# Fitting a minibinder to a strand of methylmalonyl-CoA epimerase

An accessible β-strand poses two chemical problems at once. Its backbone offers hydrogen bonds that require precise alignment, while its side chains present a mixture of greasy and charged surfaces that a partner has to accommodate. Our site was such a strand, with neighbouring loops and helices, on methylmalonyl-CoA/ethylmalonyl-CoA epimerase from Pseudomonadota.

The target sequence: MPTYQYWHHHGAISVPDLEAAIAWYDSVLGFKLERRIRIDAIPADVAFVRNGPLRMEIFQVPEAHPLPDERRIPNQDLKTHGNKHVSFATDDVHALADELRRRGADIVFVADFEWGSNVFLRDNAGNLIEFVQEKPETETRAHL

The starting binder, 70 residues long: GREFPIDGEEFTAILNVKDGIVEAAVKDNKTGKSVTVSFNFEPSPDSEDGELSDEELEEIAKKISDIFFN

Co-folded model of the target and the binder:
């Protein structure tokens, strides 16, 4: 059988205000507007925003339901089936979290585990975003 | 930091609060393993000597529990 190859193309989110989301992803995460699309049949206004290989598809749909409060908290969100959050890799989660705080980001938490570190934040619509820094396999806990 | 029990007695946390951030060193009492977590926390403006109220400690404990399980 032929082998099919796949690679990541984008995450997707729905927001109440597309232009505000475009601005937030630009100013906070450095994602630049790639294109806008109108889909009349839904209807939806759509934007793709990009930072290097990272891409987000952002929808604005009239009369959409607000994000439930429990989906704004990482561990509570897990109790609702479906897609959860997007996650990006980074070299230094703590330095990134400090910078995101300076940019006014809504940091949920930063955590250090044996496997590495992560930060969770909310975008301006409350969608969860994670950044992960993985440790080398041989790292020890001696410097805790 | 002062030691506090989390999720009953399954975990112990040592808290350090400054500049609107809680930093917690959390130990799993069954395994002895520790992790560090930090998050934004605004103590009451009436907190005079940096002491957290029982209500504030309960809020912090819930956030730590949410990060680790549930």
């Amino acid at each position: 059988m032929p082998t099919y190859q796949y690679w990541h193309h984008h995450g997707a989110i729905s927001v109440p205000d597309l232009e505000a989301a475009i601005a937030w992803y630009d100013s906070v995460l450095g994602f630049k507007l790639e294109r806008r699309i109108r889909i009349d049949a839904i209807p939806a206004d759509v934007a793709f925003v990009r930072n290097g290989p990272l891409r987000m598809e952002i929808f604005q749909v009239p009369e959409a339901h607000p994000l439930p409060d429990e989906r704004r908290i990482p561990n509570q969100d897990l109790k609702t089936h479906g897609n959860k959050h997007v996650s990006f890799a980074t070299d230094d989660v703590h330095a990134l979290a400090d910078e995101l705080r300076r940019r006014g980001a809504d940091i949920v938490f930063v955590a250090d585990f044996e496997w590495g570190s992560n930060v969770f934040l909310r975008d301006n619509a409350g969608n969860l975003i994670e950044f992960v820094q993985e440790k080398p396999e041989t790292e020890t806990r001696a410097h805790l | 930091g002062r030691e506090f029990p989390i999720d009953g007695e399954e975990f112990t946390a040592i808290l350090n609060v400054k500049d609107g951030i809680v930093e917690a060193a959390v130990k799993d009492n069954k395994t002895g393993k520790s992790v560090t977590v930090s998050f934004n926390f605004e103590p009451s403006p009436d907190s005079e000597d940096g002491e957290l109220s029982d209500e504030e400690l309960e809020e912090i404990a819930k956030k730590i529990s949410d990060i680790f399980f549930n």

Every structure here was computed, and every verdict on binding was a prediction from the modelled interface, not a measurement.

At the outset, the binder's fourth strand paired with target V110 and D112, its helix lay against target N75, F109 and F113, and its third strand reached target R101. A script chose the edits, and each candidate was built from and compared with the best so far, which I'll call the working design.

## The pairing strand and its flanks

We began with K33R on the fourth strand, where the binder's lysine leaned on target E114 and formed a salt bridge with it. The predicted verdict was neutral for binding, so the lysine stayed. Arginine kept the salt bridge, suggesting that either positive side chain could serve. The packing against E114 was lost, as was binder I21's contact with target R101, at no evident cost.

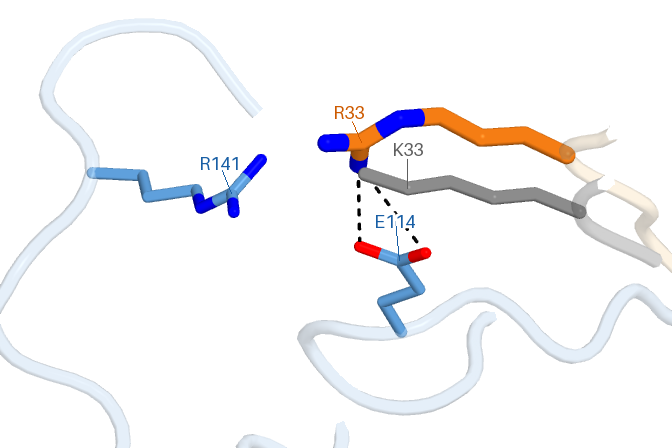
K33R near target E114 and R141, with the old side chain in gray, the new one in orange and target residues in blue. Throughout, dashed lines are the polar contacts of just the one model drawn; the discussion ignores those that don't recur across predictions.

Next came V35I/I67L. Binder V35 rested on target F113, while I67, in the helix, touched target F109 and hydrogen-bonded through its backbone to N75. This binder was expected to bind more avidly, and it became the working design. Both new residues kept those partners, and binder F68 gained contact with F109. Adding a carbon at one position and moving a branch at the other plausibly improved the fit around the two rings, though neither edit could be credited alone.

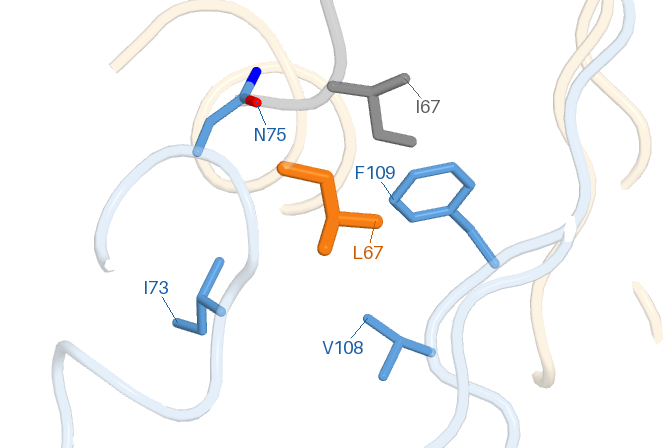
I67L beside target I73, N75, V108 and F109.

In I21R/T36Y/V37Y, the old I21 touched target R101, T36 lay against D112 and paired with its backbone, and V37 covered F109 and A111. Honestly, the prediction looked like a step backward, and the candidate was dropped. It had no reliable pose from which to read contacts. Arginine facing arginine might have been repulsive, or the tyrosines too bulky for the pairing.

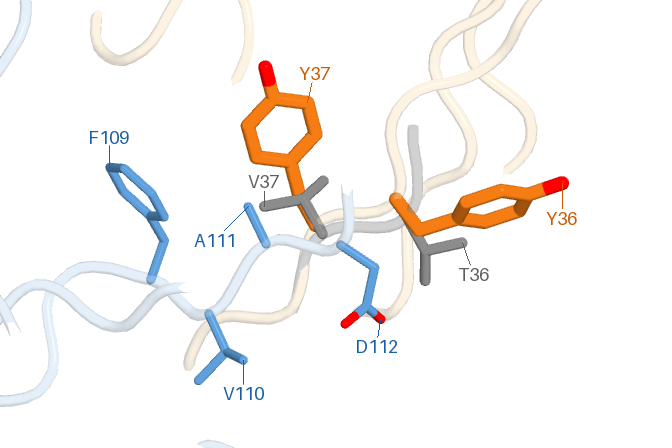
V37Y and T36Y beside target F109, V110, A111 and D112.

I21D/K33H/I35V changed the binder's contact with target R101, its now faint contact with E114, and its cover over F113. The combination was predicted to be strongly unfavorable for binding and was discarded. No dependable arrangement emerged. All three edits shortened a side chain, so lost packing was one possible cause, even though aspartate offered R101 an opposite charge.

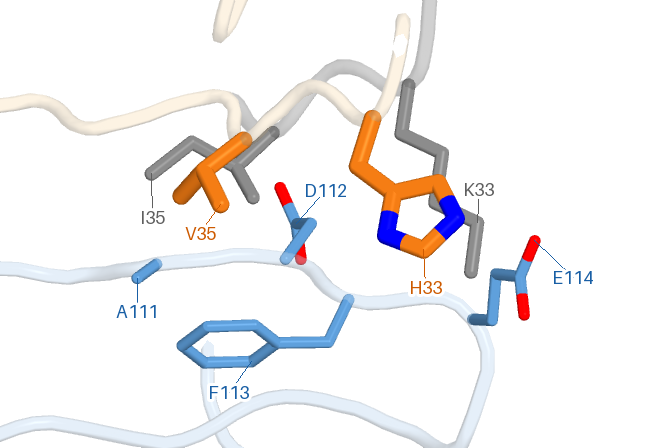
I35V and K33H beside target A111, D112, F113 and E114.

## The amino terminus

G1S altered the binder's first residue, a loop glycine with no lasting target contact. So, this candidate versus the working design: they were predicted to bind about the same, and glycine stayed. Serine found no steady partner either, presumably because it lay too far from the target.

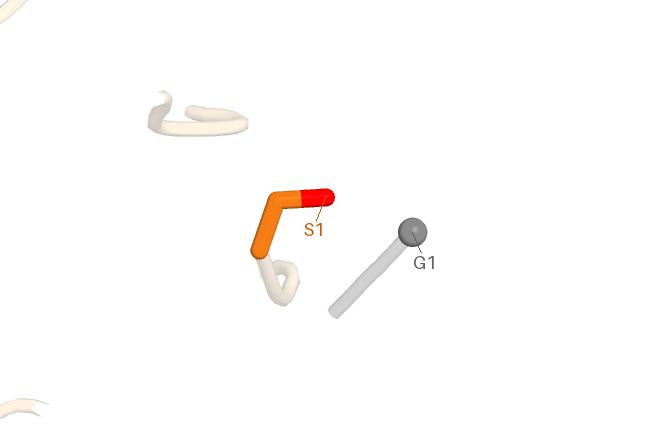
G1S, with the old binder laid onto the new pose and no target residue close enough to be drawn.

## The strand opposite V110, and the helix alongside

S38I took us to a binder serine whose backbone was hydrogen-bonded to that of target V110. Basically, the edit pushed predicted binding downward, and it was not kept. The binder could no longer be placed with confidence. Isoleucine ordinarily suits a strand and has the same backbone groups, so I would suspect its bulk or the loss of the hydroxyl.

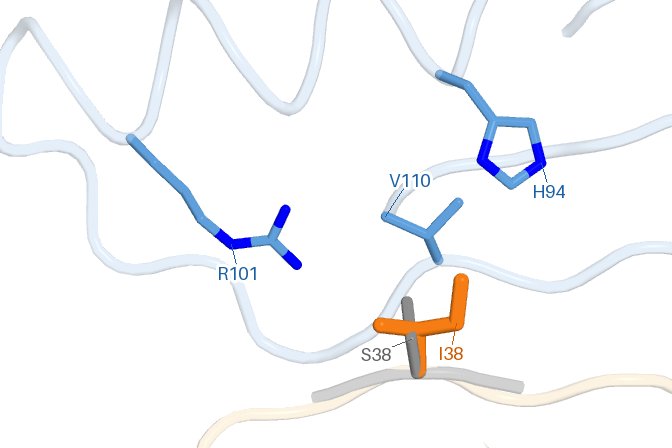
S38I near target H94, R101 and V110.

K33L/S38K/F68Y changed that serine along with K33, which grazed target E114, and F68, which touched F109 and A111 and made a backbone hydrogen bond to N75. The computed verdict was strongly destabilizing for binding, and the working design stood. With the pose uncertain, we could only speculate. Lysine might have met crowding or repulsion near target R101, and tyrosine might have pressed a hydroxyl into a nonpolar patch.

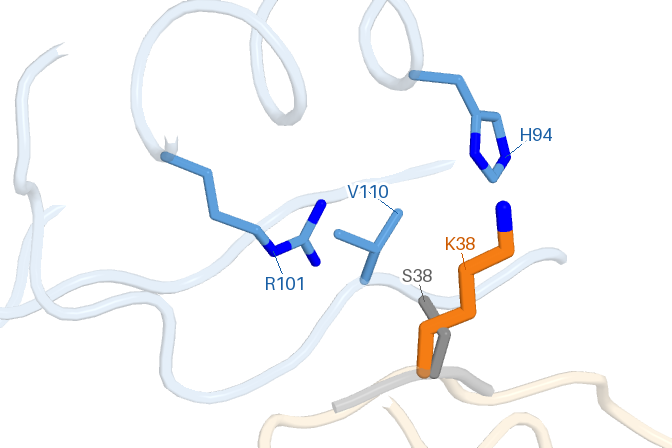
S38K near target H94, R101 and V110.

S38D put an acid in place of the serine paired with target V110. This binder was expected to bind less avidly than the working design, so serine remained. There was no trustworthy pose. Aspartate is a poor strand former, but since a greasy replacement had also lost, the simpler inference was that this position preferred something small and uncharged.

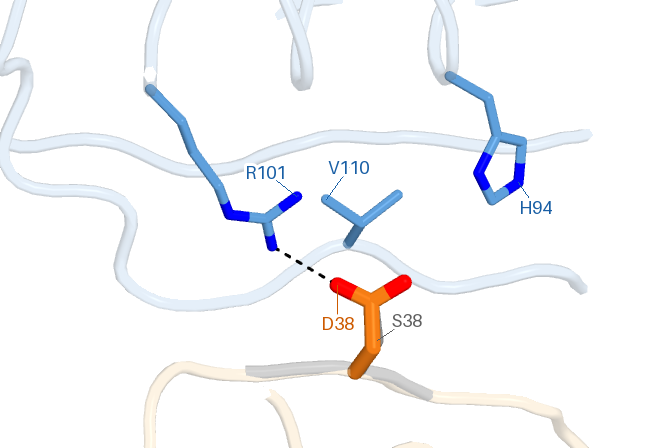
S38D near target H94, R101 and V110.

Over on the binder's helix, D66E lengthened an aspartate that only brushed target I73 and Q76. Honestly, it looked like a wash in the prediction, and it was not carried forward. Glutamate did settle against I73, probably thanks to its extra methylene, but that peripheral contact apparently added little.

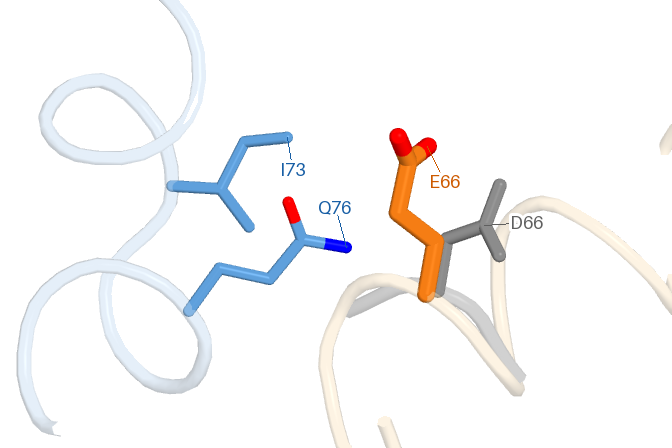
D66E beside target I73 and Q76.

I21V/S38E/F39Y involved the isoleucine against target R101, the serine paired with V110, and a phenylalanine in glancing contact with V108 and F109. The set was computed to be highly unfavorable for binding and was rejected. Its placement was unresolved. Another larger residue at position 38 fitted the earlier pattern, although the other edits could have contributed.

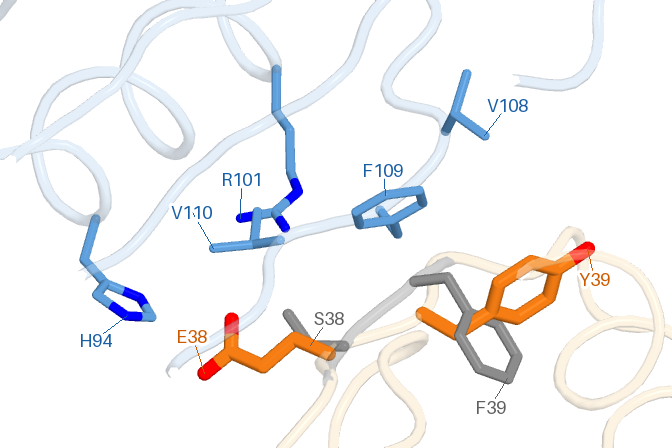
S38E and F39Y among target H94, R101, V108, F109 and V110.

K33R then came up again, this time in a working design whose lysine scarcely reached target E114. So, arginine versus lysine: predicted binding was about the same, and lysine was retained. Arginine did form a salt bridge with E114. Such bridges often gain little where water competes for both charges, which could explain both ties.

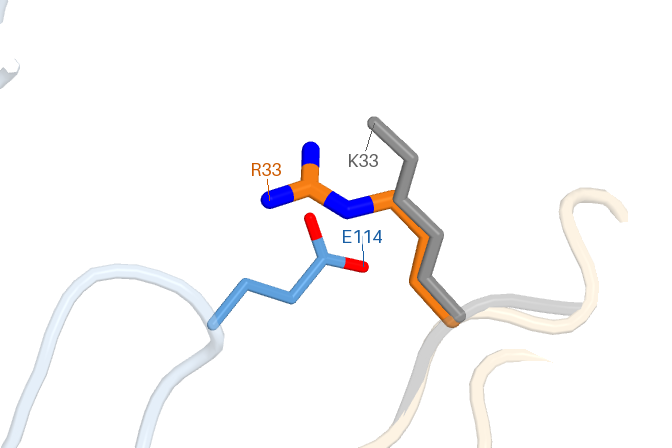
K33R beside target E114.

S38I/L67M changed the serine opposite target V110 and the helix leucine that touched F109 and bonded through its backbone to N75. Basically, the pair moved predicted binding downward, and neither edit was kept. No convincing pose was found. S38I had already lost alone, and the flexible methionine evidently did not rescue it.

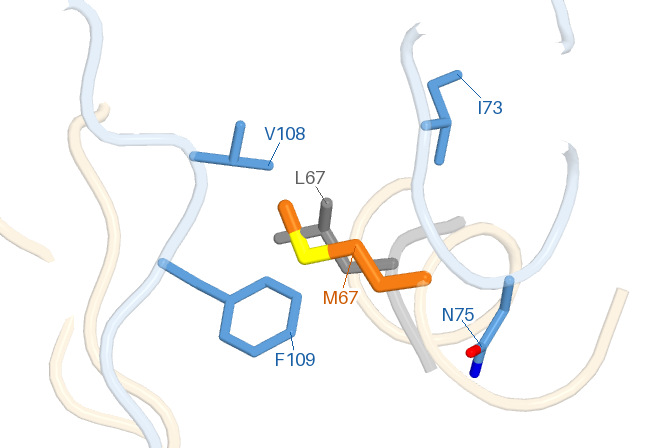
L67M beside target I73, N75, V108 and F109.

I35T/S38Q replaced the isoleucine lying on target F113 and, once more, the serine paired with V110. The modelled verdict was destabilizing for binding, so the candidate was set aside. Its contacts could not be read reliably. Threonine would have offered F113 less nonpolar surface, and glutamine, though uncharged, might have been too large for position 38.

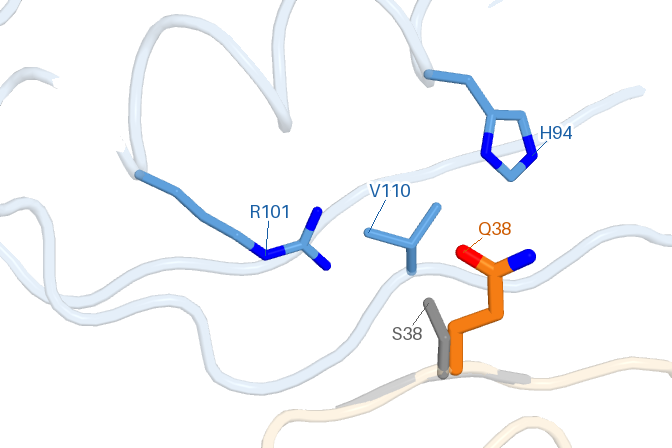
S38Q near target H94, R101 and V110.

## The sheet near D112, and an outlying loop

In V22A/T36K, binder V22 on the third strand had no persistent target contact, while T36 lay against target D112 and paired with its backbone. This binder was predicted to bind more avidly, and both edits entered the working design. K36 kept the threonine's contacts, A22 made no steady ones, and binder V37 lost its contact with F109. The contacts did not explain the gain. Lysine's charge might have suited the acidic D112, but no salt bridge appeared, and an indirect effect of A22 remained possible.

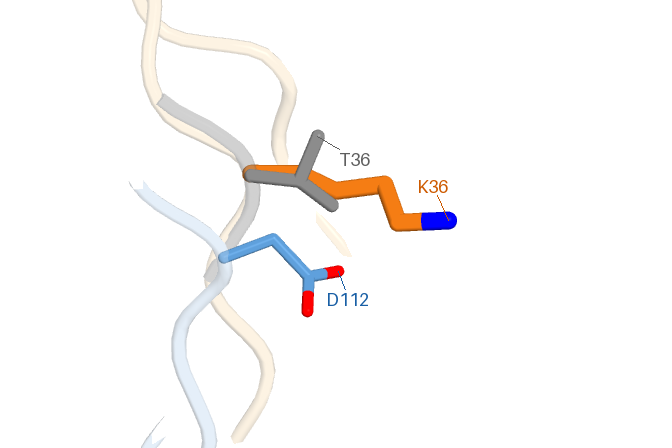
T36K beside target D112.

E48K reversed the charge of a binder loop residue that had no regular partner on the target. Honestly, the computed result looked like a tie, and glutamate stayed. Lysine found no partner either, suggesting that simply making the binder more positive was not enough.

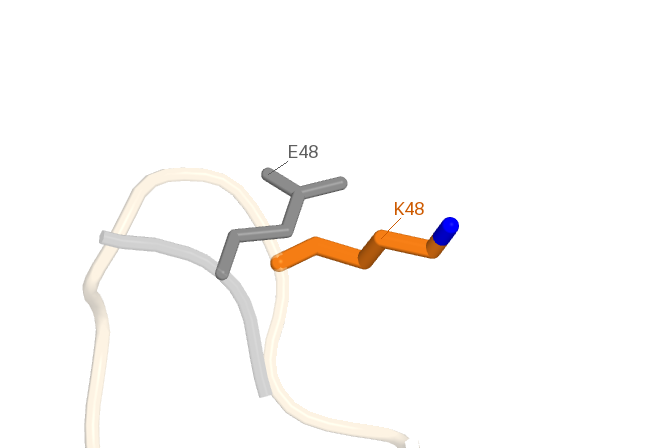
E48K, with no target residue close enough to be drawn.

## The surface around R101 and I107

I21W replaced the third-strand isoleucine that rested on target R101. The edit was predicted to be favorable for binding and was carried forward. Tryptophan spread across target A97, R101, I107 and V110 and hydrogen-bonded to D98. The backbones of binder D19 and G20 also gained hydrogen bonds to R101, and V37 touched F109 again. Here a single edit earned the credit, probably because the broad indole ring covered surface that isoleucine could not reach while supplying a hydrogen-bond donor.

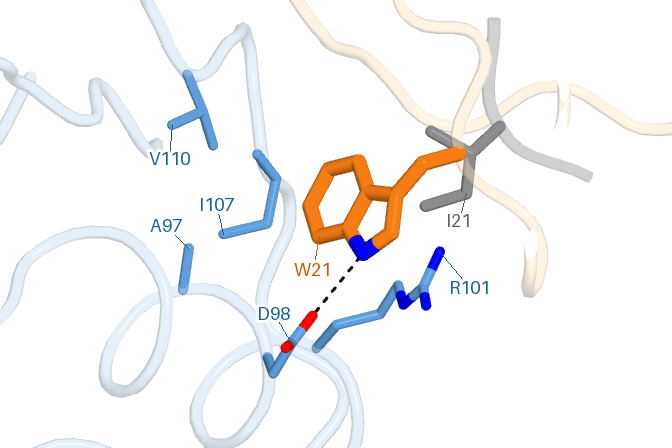
I21W among target A97, D98, R101, I107 and V110.

L15V/S34T/N40Y changed two binder strand residues without steady target contacts, together with N40, which hydrogen-bonded to target R101. So, this candidate versus the working design: it was predicted to bind tighter, and it took over. Y40 lay against target I107 and hydrogen-bonded to the backbone of A105, while V15 and T34 remained unengaged. Binder K33 gained packing against E114, but the D19 and G20 bonds to R101 disappeared, along with W21's contact with A97. Tyrosine's ring and hydroxyl offered a plausible explanation, yet valine and threonine both favor strands, and the three effects were never separated.

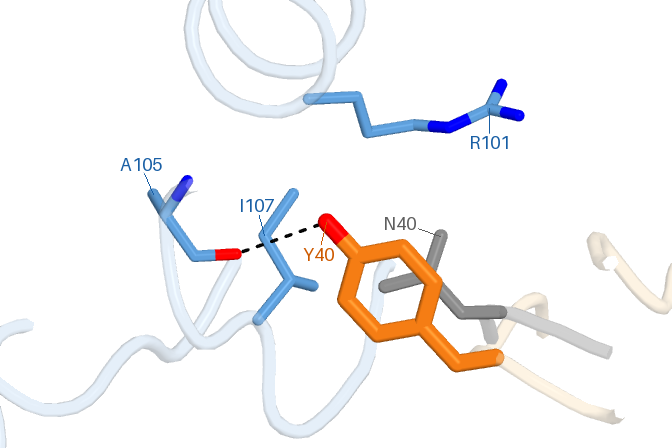
N40Y beside target R101, A105 and I107.

## The helix against F109 and F113

F68I replaced a binder phenylalanine that touched target F109, A111 and F113 and made a backbone hydrogen bond to N75. Basically, the edit pushed predicted binding upward, and it was kept. Isoleucine held on to F109 and F113 but gave up A111 and N75, while binder V37, whose contact with F109 had come and gone, picked it up again. A smaller, branched side chain may have let helix and strand settle together more comfortably around the target's rings.

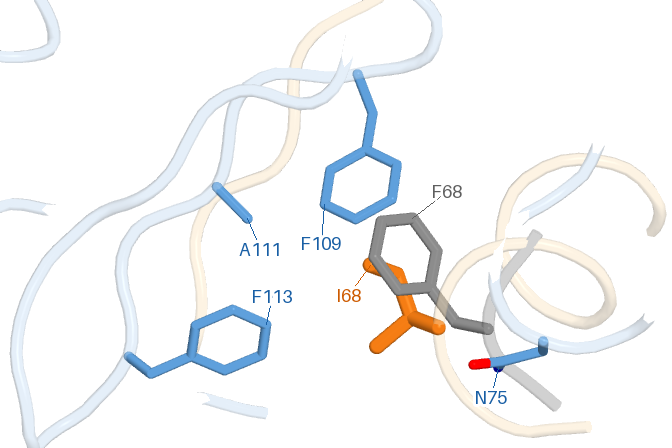
F68I beside target N75, F109, A111 and F113.

## The interface as a whole

The best design carried L15V/I21W/V22A/S34T/V35I/T36K/N40Y/I67L/F68I. It was predicted to bind far better than the starting design, and its interface was modelled with confidence.

Its sequence: GREFPIDGEEFTAIVNVKDGWAEAAVKDNKTGKTIKVSFYFEPSPDSEDGELSDEELEEIAKKISDLIFN

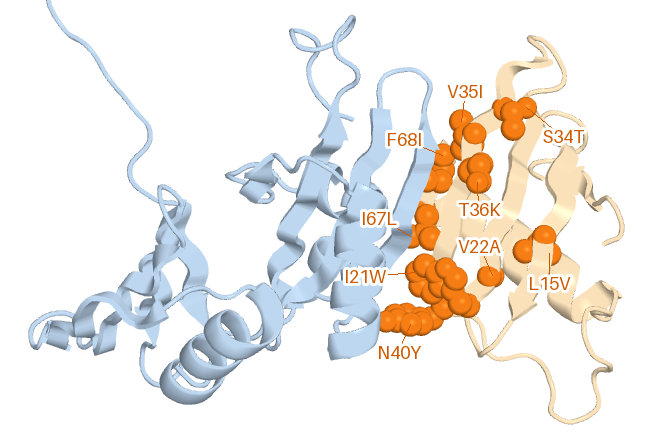
The whole final complex, with the target in pale blue, the binder in pale orange and side chains that differ from the start as orange spheres.

What did this target want from a binder? The predictions favored a paired strand, with the backbones of binder positions 36 and 38 bonded to target D112 and V110. Lysine was accommodated at 36, while 38 did best as serine. Beside that pairing, they favored branched aliphatic side chains over target F109 and F113, supplied by binder I35, V37, L67 and I68. Around target R101 and I107, they favored large aromatics, W21 and Y40. Among the retained edits, the evidence was cleanest for I21W and F68I, each made alone.

At the margins, the predictions were indifferent between lysine and arginine at binder position 33, between aspartate and glutamate at 66, and to the loop edits at 1 and 48. They argued tentatively against charged or smaller residues at 21, a polar residue at 35 and tyrosines at 36 and 37, all seen only in combinations. Their most consistent warning was against replacing S38: every candidate with a larger side chain there, whether greasy, polar or charged, was predicted to bind more weakly.